# Lecture notes: a nanobody against a DUF86 domain protein

The target is a DUF86 domain-containing protein from Candidatus Lokiarchaeota archaeon, and the binder is a nanobody, a single antibody domain that grips with three loops, CDR1 to CDR3.

Target sequence: MNMNRREQYQTKLNFITDKMHNLPENPNETESSIENFFQTIQTSIEASIEVIAMLCKDFDFEEGDMYANLDQLRAINVFSPEFVKEMRQLNAMRYLIRQKFTSTDENLLAEQKIVTIKILDEFVGRIDETISERLSHIK

Starting binder sequence: QVQLVESGGGLVQAGGSLRLSCAASGFTHDILVMAWYRQAPGKEREWVAAIILFFKSIKYADSVKGRFTISRDNAKNTVYLQMNSLKPEDTAVYYCYVLSDYPYWGQGTQVTVSA

Predicted complex (target, then binder):
């Protein structure tokens, strides 16, 4: 392994943060820019799923699907019940995007951008905090 | 248990109408999409109409716009597809689709439109 475990986390968290900062300002200009907007969101959600799985493994939990992993992290107070609900709904958006059940409405796209950034920024912060406070001795 | 119960398929003459129903039950998470797909013999499954609850919008495939109407009954958690001015090319198995925590599919109901 070329990177230590903490560096592996930070690489994925930086990926999420960089993707959020690079979301298009005007996603509604073309069909192509709307597709890029949702593709960026999709890849960021997929990275968060990977981080959740890594964290469950480092707590010695038996790895389940995404929702089982979230429930385990809620049970040890990494995430609040309210935040788990937000993450569940955000992660279901992968299916919306895959099925092309997306929107071209400018106001809805702007709202989705704000909500997605808020949730994933909180996610990154909670992961950083959890690693520092509860996994600082694991490497 | 998640259940999707479809009904309303059958045989109809070209120009006729049918109404499909899908009763959805057993969902413990918010429903984000209710939709109808169809699959004609030898073709891939394609979406037909969708209520995208997450974005508060309704979408139709170009081939059915103006002829089909998707609707739902919130009290019964039931989605409908009103199919008017049916054509032989509408012949397919029609599938109910519901997205909540995962995508769920009905078993399908046959619609056959004779010339």
């Amino acid at each position: 392994m070329n990177m230590n475990r903490r560096e592996q986390y930070q690489t994925k968290l930086n990926f999420i943060t960089d993707k959020m900062h690079n979301l298009p300002e005007n996603p509604n200009e073309t069909e192509s820019s709307i597709e890029n907007f949702f593709q960026t969101i999709q890849t960021s959600i997929e990275a968060s799923i990977e981080v959740i799985a890594m964290l469950c493994k480092d707590f010695d939990f038996e790895e389940g699907d995404m929702y089982a992993n979230l429930d385990q992290l809620r049970a040890i107070n990494v995430f609040s019940p309210e935040f788990v609900k937000e993450m569940r709904q955000l992660n279901a958006m992968r299916y919306l995007i895959r099925q092309k059940f997306t929107s071209t409405d400018e106001n809805l796209l702007a709202e989705q951008k704000i909500v997605t950034i808020k949730i994933l920024d909180e996610f990154v912060g909670r992961i950083d905090e959890t690693i520092s406070e509860r996994l600082s001795h694991i490497k | 248990q998640v259940q999707l119960v479809e009904s309303g398929g059958g045989l109809v003459q070209a120009g006729g109408s049918l109404r499909l129903s899908c009763a959805a039950s057993g969902f413990t998470h918010d429903i984000l999409v209710m939709a109808w797909y169809r699959q004609a013999p030898g073709k891939e499954r394609e979406w037909v109409a969708a209520i995208i609850l997450f974005f508060k919008s309704i979408k139709y495939a170009d081939s059915v716009k103006g002829r089909f109407t998707i609707s739902r009954d919130n009290a019964k958690n039931t989605v409908y597809l009103q199919m008017n001015s049916l054509k032989p090319e509408d012949t397919a198995v029609y599938y109910c689709y519901v997205l909540s925590d995962y995508p769920y599919w009905g078993q399908g109901t046959q619609v056959t439109v004779s010339a």

Residues are numbered sequentially along each chain as shown. Every structure and every outcome here comes from a structure prediction model; no assay has measured binding.

The site on the target combines helices with a loop. The helices supply a greasy strip, including M93, Y95, L96 and L108, with polar or charged neighbors such as R88, Q89, Q99 and Q112. The loop supplies F101, flanked by T102 and S103. Y67 and the acidic D65 lie at another edge.

In the starting model, the binder's CDR2 brings A50, I52, F54, F55 and K59 to this surface. CDR3 brings Y97, L99, D101, Y102 and P103, while CDR1 adds H29 and V33. Each design below is compared with the reference, meaning the best design so far. Before reading each outcome, try to predict it from the edit.

## 1. F to N at position 55, P to Y at position 103

The edits are F to N at position 55 in CDR2 and P to Y at position 103 in CDR3. This design underperforms the reference in silico, so the reference stays as it is. In the reference, the binder's F55 packs against the target's F38, T102, S103 and L108; N55 keeps only L108. Y103 still packs against the target's Y95, as P103 does. A likely reason is that asparagine, smaller and polar, fills a greasy contact less well than phenylalanine, but the paired edit means the loss can't be pinned on position 55.

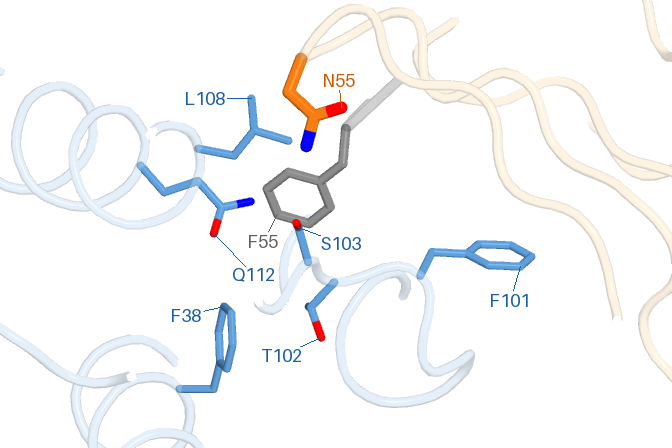
F to N at position 55, with the old side chain in gray, the new one in orange and target residues F38, F101, T102, S103, L108 and Q112 in blue. Throughout, dashed lines are the polar contacts of just the one model drawn; a bond that most other predictions lack is treated as absent in the text.

## 2. A to N at position 50, I to L at position 52

Both edits, A to N at position 50 and I to L at position 52, fall in CDR2. Predicted affinity decreases, and neither edit is kept. The binder's A50 and I52 both pack on the target's F101. L52 still does, but N50 has only marginal contact. Elsewhere, the binder's Y37 and Y102 lose hydrogen bonds to the target's Q99 and D65. Perhaps a polar side chain at position 50 suits aromatic F101 poorly, though the two edits are not separated.

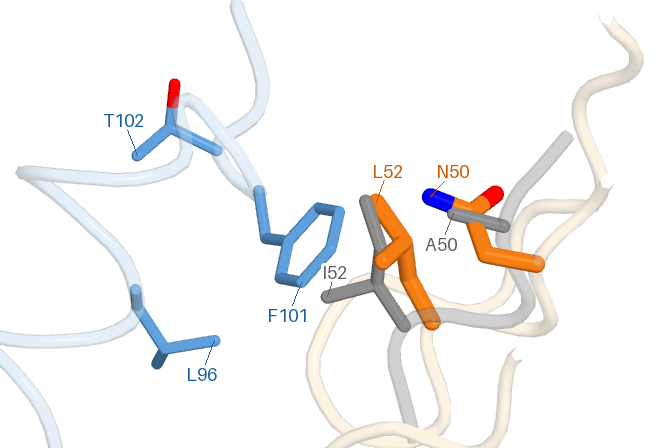
A to N at position 50 and I to L at position 52, with target residues L96, F101 and T102.

## 3. A to T at position 50, D to G at position 101

This design combines A to T at position 50 in CDR2 with D to G at position 101 in CDR3. It is predicted to diminish binding by a wide margin, and the reference is unchanged. In the reference, the binder's A50 packs on the target's F101, while D101 packs on the target's Y67 and hydrogen-bonds to it through its own backbone. With the edits, the model can't place either residue reliably, so there are no new contacts to compare. Glycine has no side chain and is unusually flexible, which may unsettle the loop, but T50 could equally share the blame.

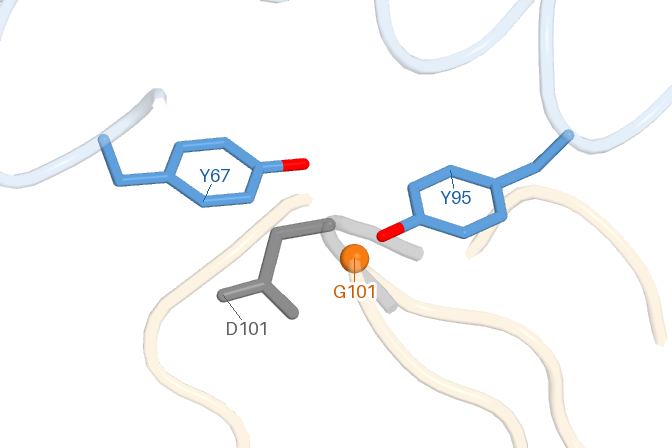
D to G at position 101, with target residues Y67 and Y95.

## 4. H to Y at position 29

The single edit is H to Y at position 29, in CDR1. The design outperforms the reference in silico, and Y29 is carried forward. Both the old and new side chains pack on the target's R88. Several contacts elsewhere disappear: the binder's Y37 no longer packs on F101, K59 loses its hydrogen bond to the backbone of T102, and Y102 loses its bond to D65. The contact list therefore doesn't account for the gain. One possibility is that tyrosine, the larger aromatic, offers R88 a broader surface.

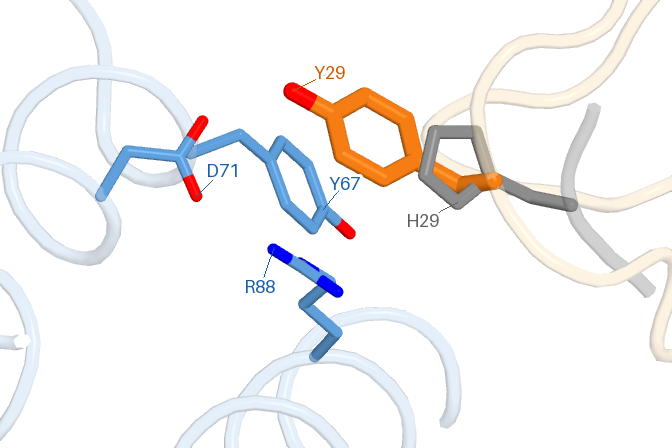
H to Y at position 29, with target residues Y67, D71 and R88.

## 5. L to Y at position 99, P to I at position 103

Two CDR3 edits come together here: L to Y at position 99 and P to I at position 103. Predicted affinity falls, and the reference keeps L99 and P103. Y99 retains its predecessor's contacts with the target's Y95 and L96 and adds A92, while I103 still packs on Y95. Yet the binder's V33 loses L96, F55 trades L108 for L96, and Y37 loses its hydrogen bond to Q99. New hydrogen bonds from K59 and Y97 don't rescue the prediction. The bulk of Y99 may disturb its neighbors, but the effect of I103 can't be separated from it.

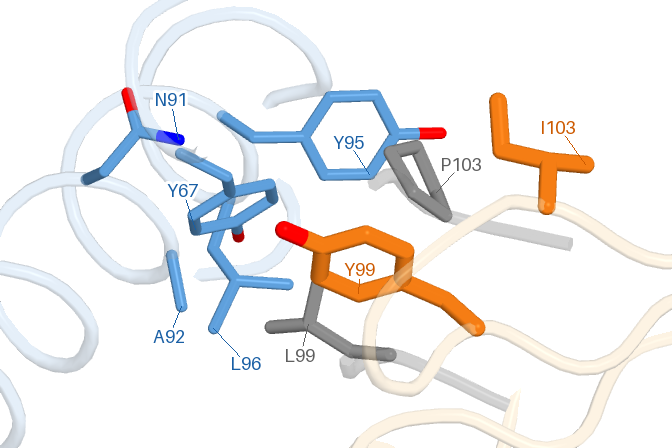
L to Y at position 99 and P to I at position 103, with target residues Y67, N91, A92, Y95 and L96.

## 6. P to A at position 103

Only position 103 in CDR3 changes, from P to A. This design underperforms the reference in silico by a large margin, so P103 remains. The contacts don't explain why: A103 still packs on the target's Y95, and the binder's K59 and Y102 even gain hydrogen bonds, to the backbone of T102 and to D65. A plausible inference is that proline's rigid ring helps hold the loop in shape, which alanine can't do.

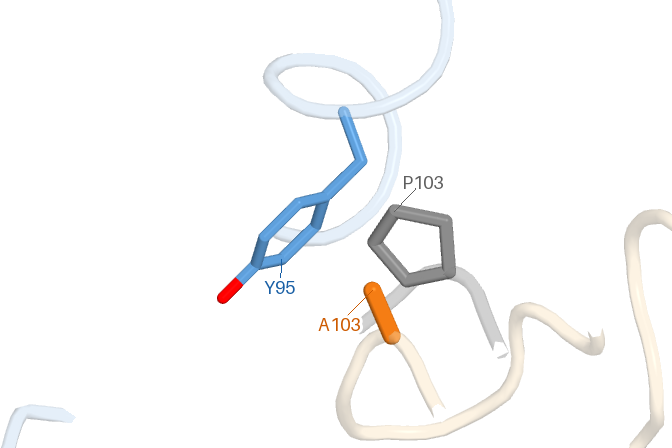
P to A at position 103, with target residue Y95.

## 7. F to V at position 54, Y to R at position 102

The edits are F to V at position 54 in CDR2 and Y to R at position 102 in CDR3. Together they are predicted to boost binding, and both enter the reference. The binder's F54 packs on the target's M93; V54 only grazes L96, L108 and Q112. R102 keeps the packing on Y67 that Y102 has, but places its positive charge near that of the target's R88. Meanwhile, the binder's F55 gains M93 and L96. Smaller V54 may leave more room for F55, though nothing here shows which edit drives the gain.

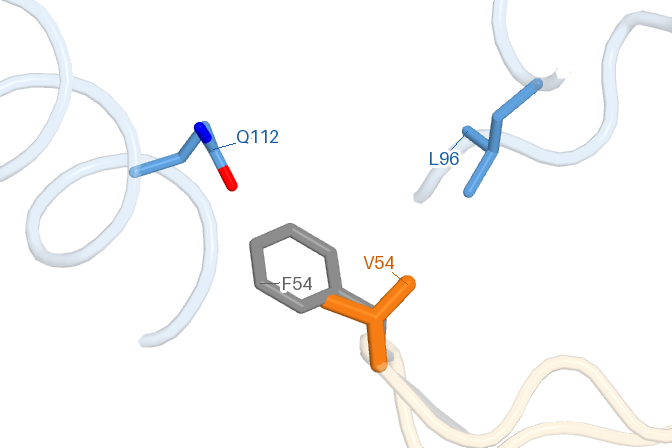
F to V at position 54, with the old binder laid onto the new pose and target residues L96 and Q112.

## 8. L to I at position 99

This design makes one edit, L to I at position 99 in CDR3. Predicted affinity holds level, and the reference keeps L99. Both side chains pack on the target's Y95 and L96. That fits their chemistry: leucine and isoleucine are equally greasy, contain the same atoms and differ only in branching.

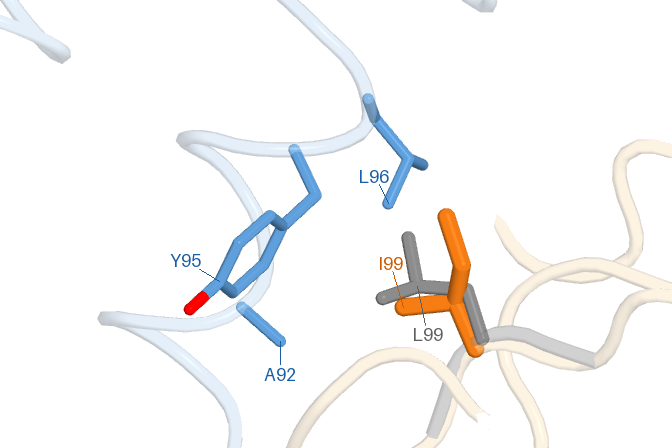
L to I at position 99, with target residues A92, Y95 and L96.

## 9. F to L at position 55

Here F becomes L at position 55, in CDR2. The edit is predicted to diminish binding, and F55 stays. In this reference, the binder's F55 reaches the target's F38, M93, L96, T102, S103 and L108. L55 keeps the last three and loses the first three. Leucine is still greasy, but it is smaller and lacks the aromatic ring, so it probably covers less of this surface.

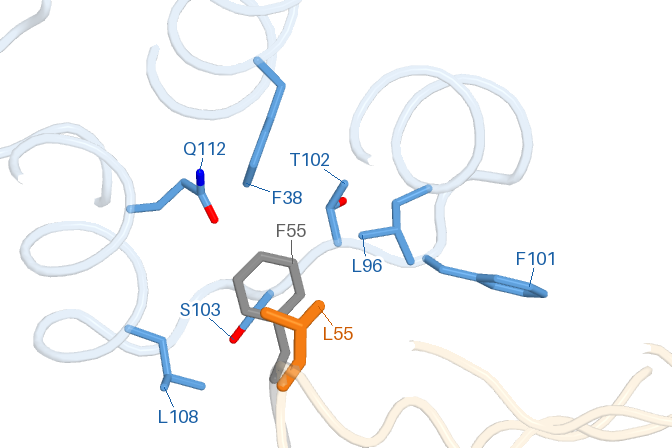
F to L at position 55, with target residues F38, L96, F101, T102, S103, L108 and Q112.

## 10. D to E at position 30, V to F at position 54

The edits are D to E at position 30 in CDR1 and V to F at position 54 in CDR2. The design comes out roughly even with the reference in silico, and neither edit is adopted. The binder shifts on the target. F54 now packs on the target's Q89, A92 and M93, where V54 makes only light contact with L96, L108 and Q112. E30 gives up D30's packing on Q89 for a faint touch on K85. The binder's Y29 moves to Y67, losing K85 and a hydrogen bond to R88. The gains and losses may simply offset one another.

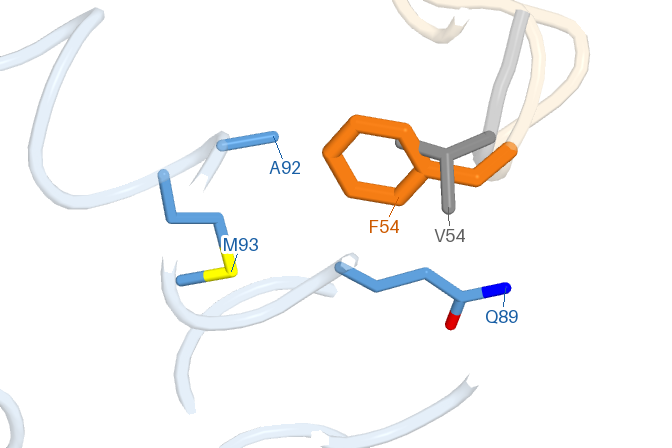
V to F at position 54, with the old binder laid onto the new pose and target residues Q89, A92 and M93.

## 11. V to F at position 54, L to I at position 99

This design pairs V to F at position 54 in CDR2 with L to I at position 99 in CDR3. Predicted affinity increases, and both edits are carried forward. The pose shifts again. F54 packs on the target's Q89, A92 and M93, and I99 adds A92 to the Y95 and L96 contacts of L99. The binder's Y29 exchanges R88 and K85 for Y67, while Y37 hydrogen-bonds to the backbone of Q99. Larger, greasy F54 probably buries more surface than V54. Still, L to I alone made no difference in the earlier pose, and V to F beside E30 was no better than even, so the credit belongs to the pair.

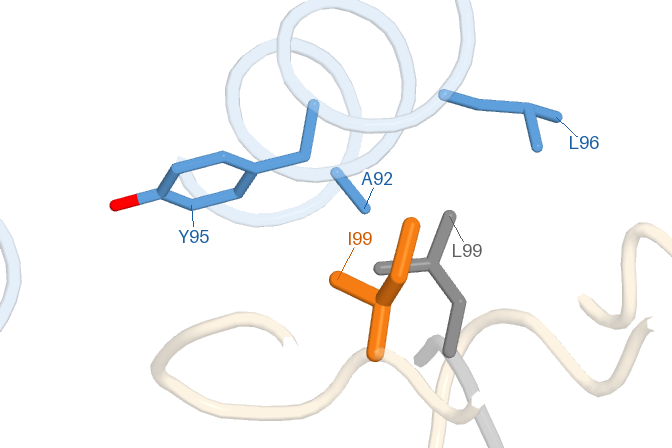
L to I at position 99, with target residues A92, Y95 and L96.

## 12. L to D at position 32, D to E at position 101

The edits are L to D at position 32 in CDR1 and D to E at position 101 in CDR3. This design underperforms the reference in silico, and both edits are dropped. The binder's L32 packs on the target's A92; D32 makes only fleeting contact with Y67, R88, Q89 and A92. E101 keeps the packing on Y67, and its backbone hydrogen-bonds to N91. A charged side chain probably suits the spot beside A92 less well than a greasy one, but the cost can't be divided between the edits.

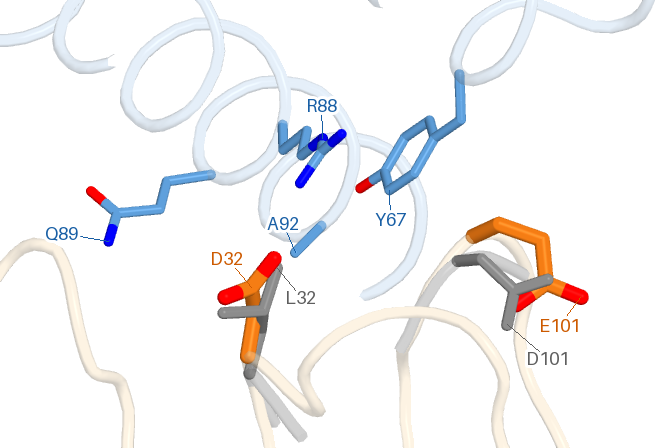
L to D at position 32 and D to E at position 101, with target residues Y67, R88, Q89 and A92.

## 13. F to D at position 54, D to I at position 101

One edit is in CDR2, F to D at position 54, and one in CDR3, D to I at position 101. Predicted affinity drops steeply, and the reference stands. D54 barely meets the target's M93, L96 and Q112, whereas F54 packs firmly on Q89, A92 and M93. I101 removes a negative charge near the target's D65 and packs on both Y67 and R88, yet the design still fares badly. The pose also shifts, costing the binder's L32 its contact with A92. Placing a charge where F54 meets greasy residues is a likely problem, though the edits remain entangled.

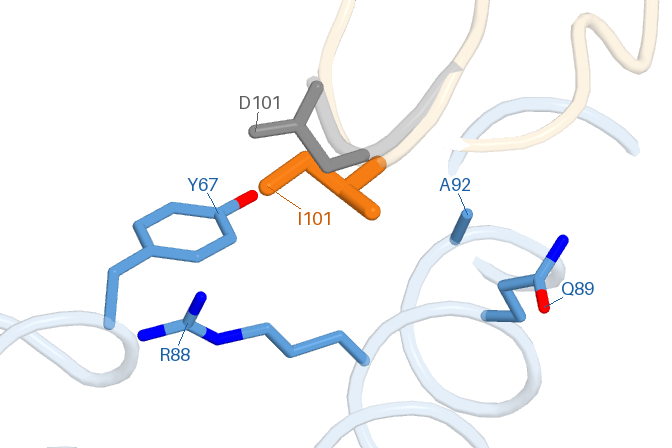
D to I at position 101, with the old binder laid onto the new pose and target residues Y67, R88, Q89 and A92.

## 14. K to Y at position 59, I to W at position 99

The edits are K to Y at position 59 in CDR2 and I to W at position 99 in CDR3. Together they are predicted to diminish binding severely, so K59 and I99 stay. Y59 packs on the same target residues as K59, namely F101, D105 and L108, but without a positive charge it can't keep the salt bridge to D105. W99 gains N91 and loses L96, and the binder's Y97 loses its hydrogen bond to the backbone of Y95. The missing salt bridge is one plausible cause; the bulk of tryptophan may be another.

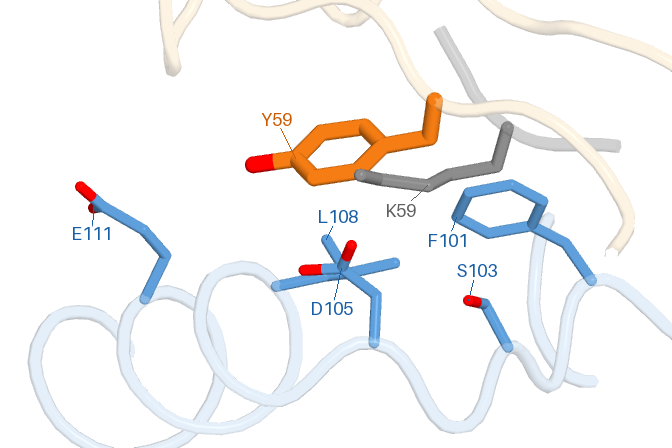
K to Y at position 59, with target residues F101, S103, D105, L108 and E111.

## 15. F to L at position 55

F to L at position 55 in CDR2 is tested again, now in the current reference. This time predicted affinity is essentially unchanged, and F55 is retained. In the shifted pose, the binder's F55 packs on the target's L108, E111, Q112 and V115, and L55 keeps only E111. The shorter contact list would suggest a loss, so the contacts don't explain the tie. The same edit can evidently be scored differently when its surroundings change.

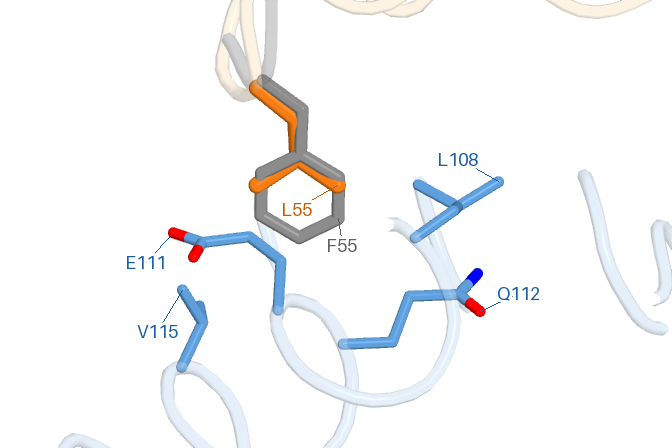
F to L at position 55, with target residues L108, E111, Q112 and V115.

## 16. I to A at position 52, Y to V at position 97

This design combines I to A at position 52 in CDR2 with Y to V at position 97 in CDR3. It falls far behind the reference in silico, and neither edit is kept. The binder's I52 packs on the target's M93, L96 and F101; A52 keeps only F101. Y97 packs on L96 and Q99 and hydrogen-bonds to the backbone of Y95, while V97 has no stable contact with the target. The pose shifts as well. Both replacements are smaller, and valine can't make a side-chain hydrogen bond, so lost contact probably matters, in shares that remain unknown.

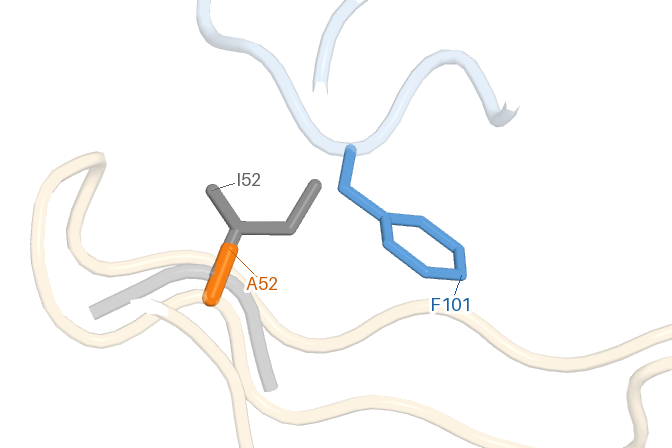
I to A at position 52, with the old binder laid onto the new pose and target residue F101.

## 17. L to Y at position 32, D to Y at position 101

Two tyrosines arrive together: L to Y at position 32 in CDR1 and D to Y at position 101 in CDR3. Predicted affinity falls, and the reference is unchanged. Y32 keeps the target's A92 and adds Q89, while Y101 still packs on Y67 and no longer puts a negative charge near D65. The losses lie nearby: the binder's F54 no longer packs on A92, Y97 loses its hydrogen bond to the backbone of Y95, and the backbone of S100 loses its bond to Y67. The added bulk may crowd these neighbors, but neither edit is isolated.

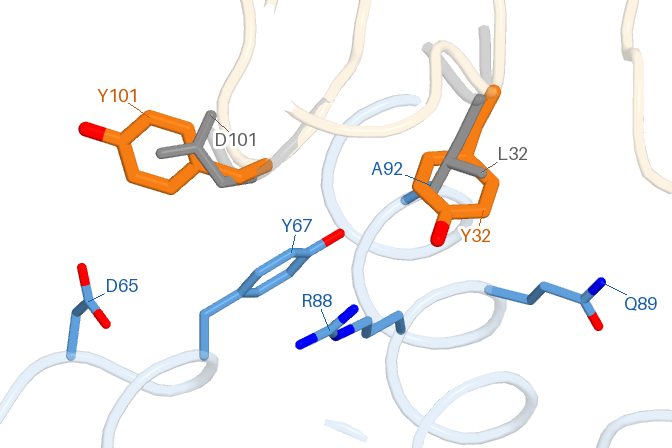
L to Y at position 32 and D to Y at position 101, with target residues D65, Y67, R88, Q89 and A92.

## 18. F to Q at position 54

The only edit is F to Q at position 54, in CDR2. The design underperforms the reference in silico, and F54 stays. Q54 hydrogen-bonds to the target's Q112 and packs on L96, but gives up Q89, A92 and M93. The pose shifts, and the binder's L32 loses A92. The new hydrogen bond probably can't replace the greasy contact made by the aromatic ring.

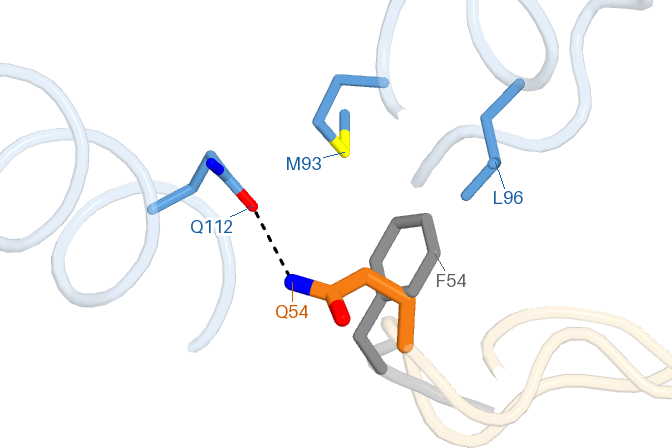
F to Q at position 54, with the old binder laid onto the new pose and target residues M93, L96 and Q112.

## The best design and what this target wants

The best design is the one that pairs F54 with I99. It differs from the start by Y29, I99 and R102, with F54 restored, and its predicted affinity is far higher than the starting design's.

Final binder sequence: QVQLVESGGGLVQAGGSLRLSCAASGFTYDILVMAWYRQAPGKEREWVAAIILFFKSIKYADSVKGRFTISRDNAKNTVYLQMNSLKPEDTAVYYCYVISDRPYWGQGTQVTVSA

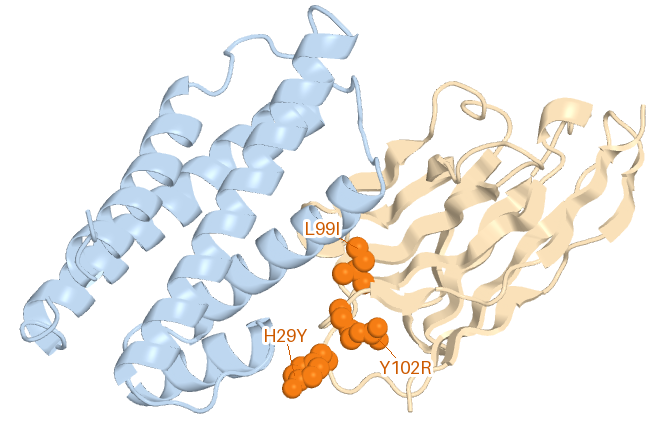
The whole final complex, with the target in pale blue, the binder in pale orange and the side chains that differ from the start as orange spheres.

The predictions favor a greasy center on the binder. Position 54 suits phenylalanine: glutamine alone lowers the prediction, and aspartate appears in a much weaker pair. Valine there is workable in one context. Position 55 also favors a large greasy side chain, though leucine costs affinity in one reference and nothing in another. At position 99, leucine and isoleucine both serve, while tyrosine and tryptophan appear only in weaker pairs.

Around the target's F101, the predictions favor keeping small A50 and greasy I52. Y97 adds packing and a hydrogen bond, and K59 offers a positive charge to D105. Changes at these four positions were tested only in pairs, so their separate worth is uncertain.

At the edges, tyrosine is favored over histidine at position 29. P103 deserves protection, since alanine alone is sharply worse even with its contact intact. L32 and D101 are also best left alone, although their replacements always came with another edit. D101 is kept despite its like charge near the target's D65. R102 arrived with another edit, so its own contribution is unproven.

What to avoid, on these predictions, is polar or charged side chains at position 54, loss of the proline at position 103, and extra bulk at position 99.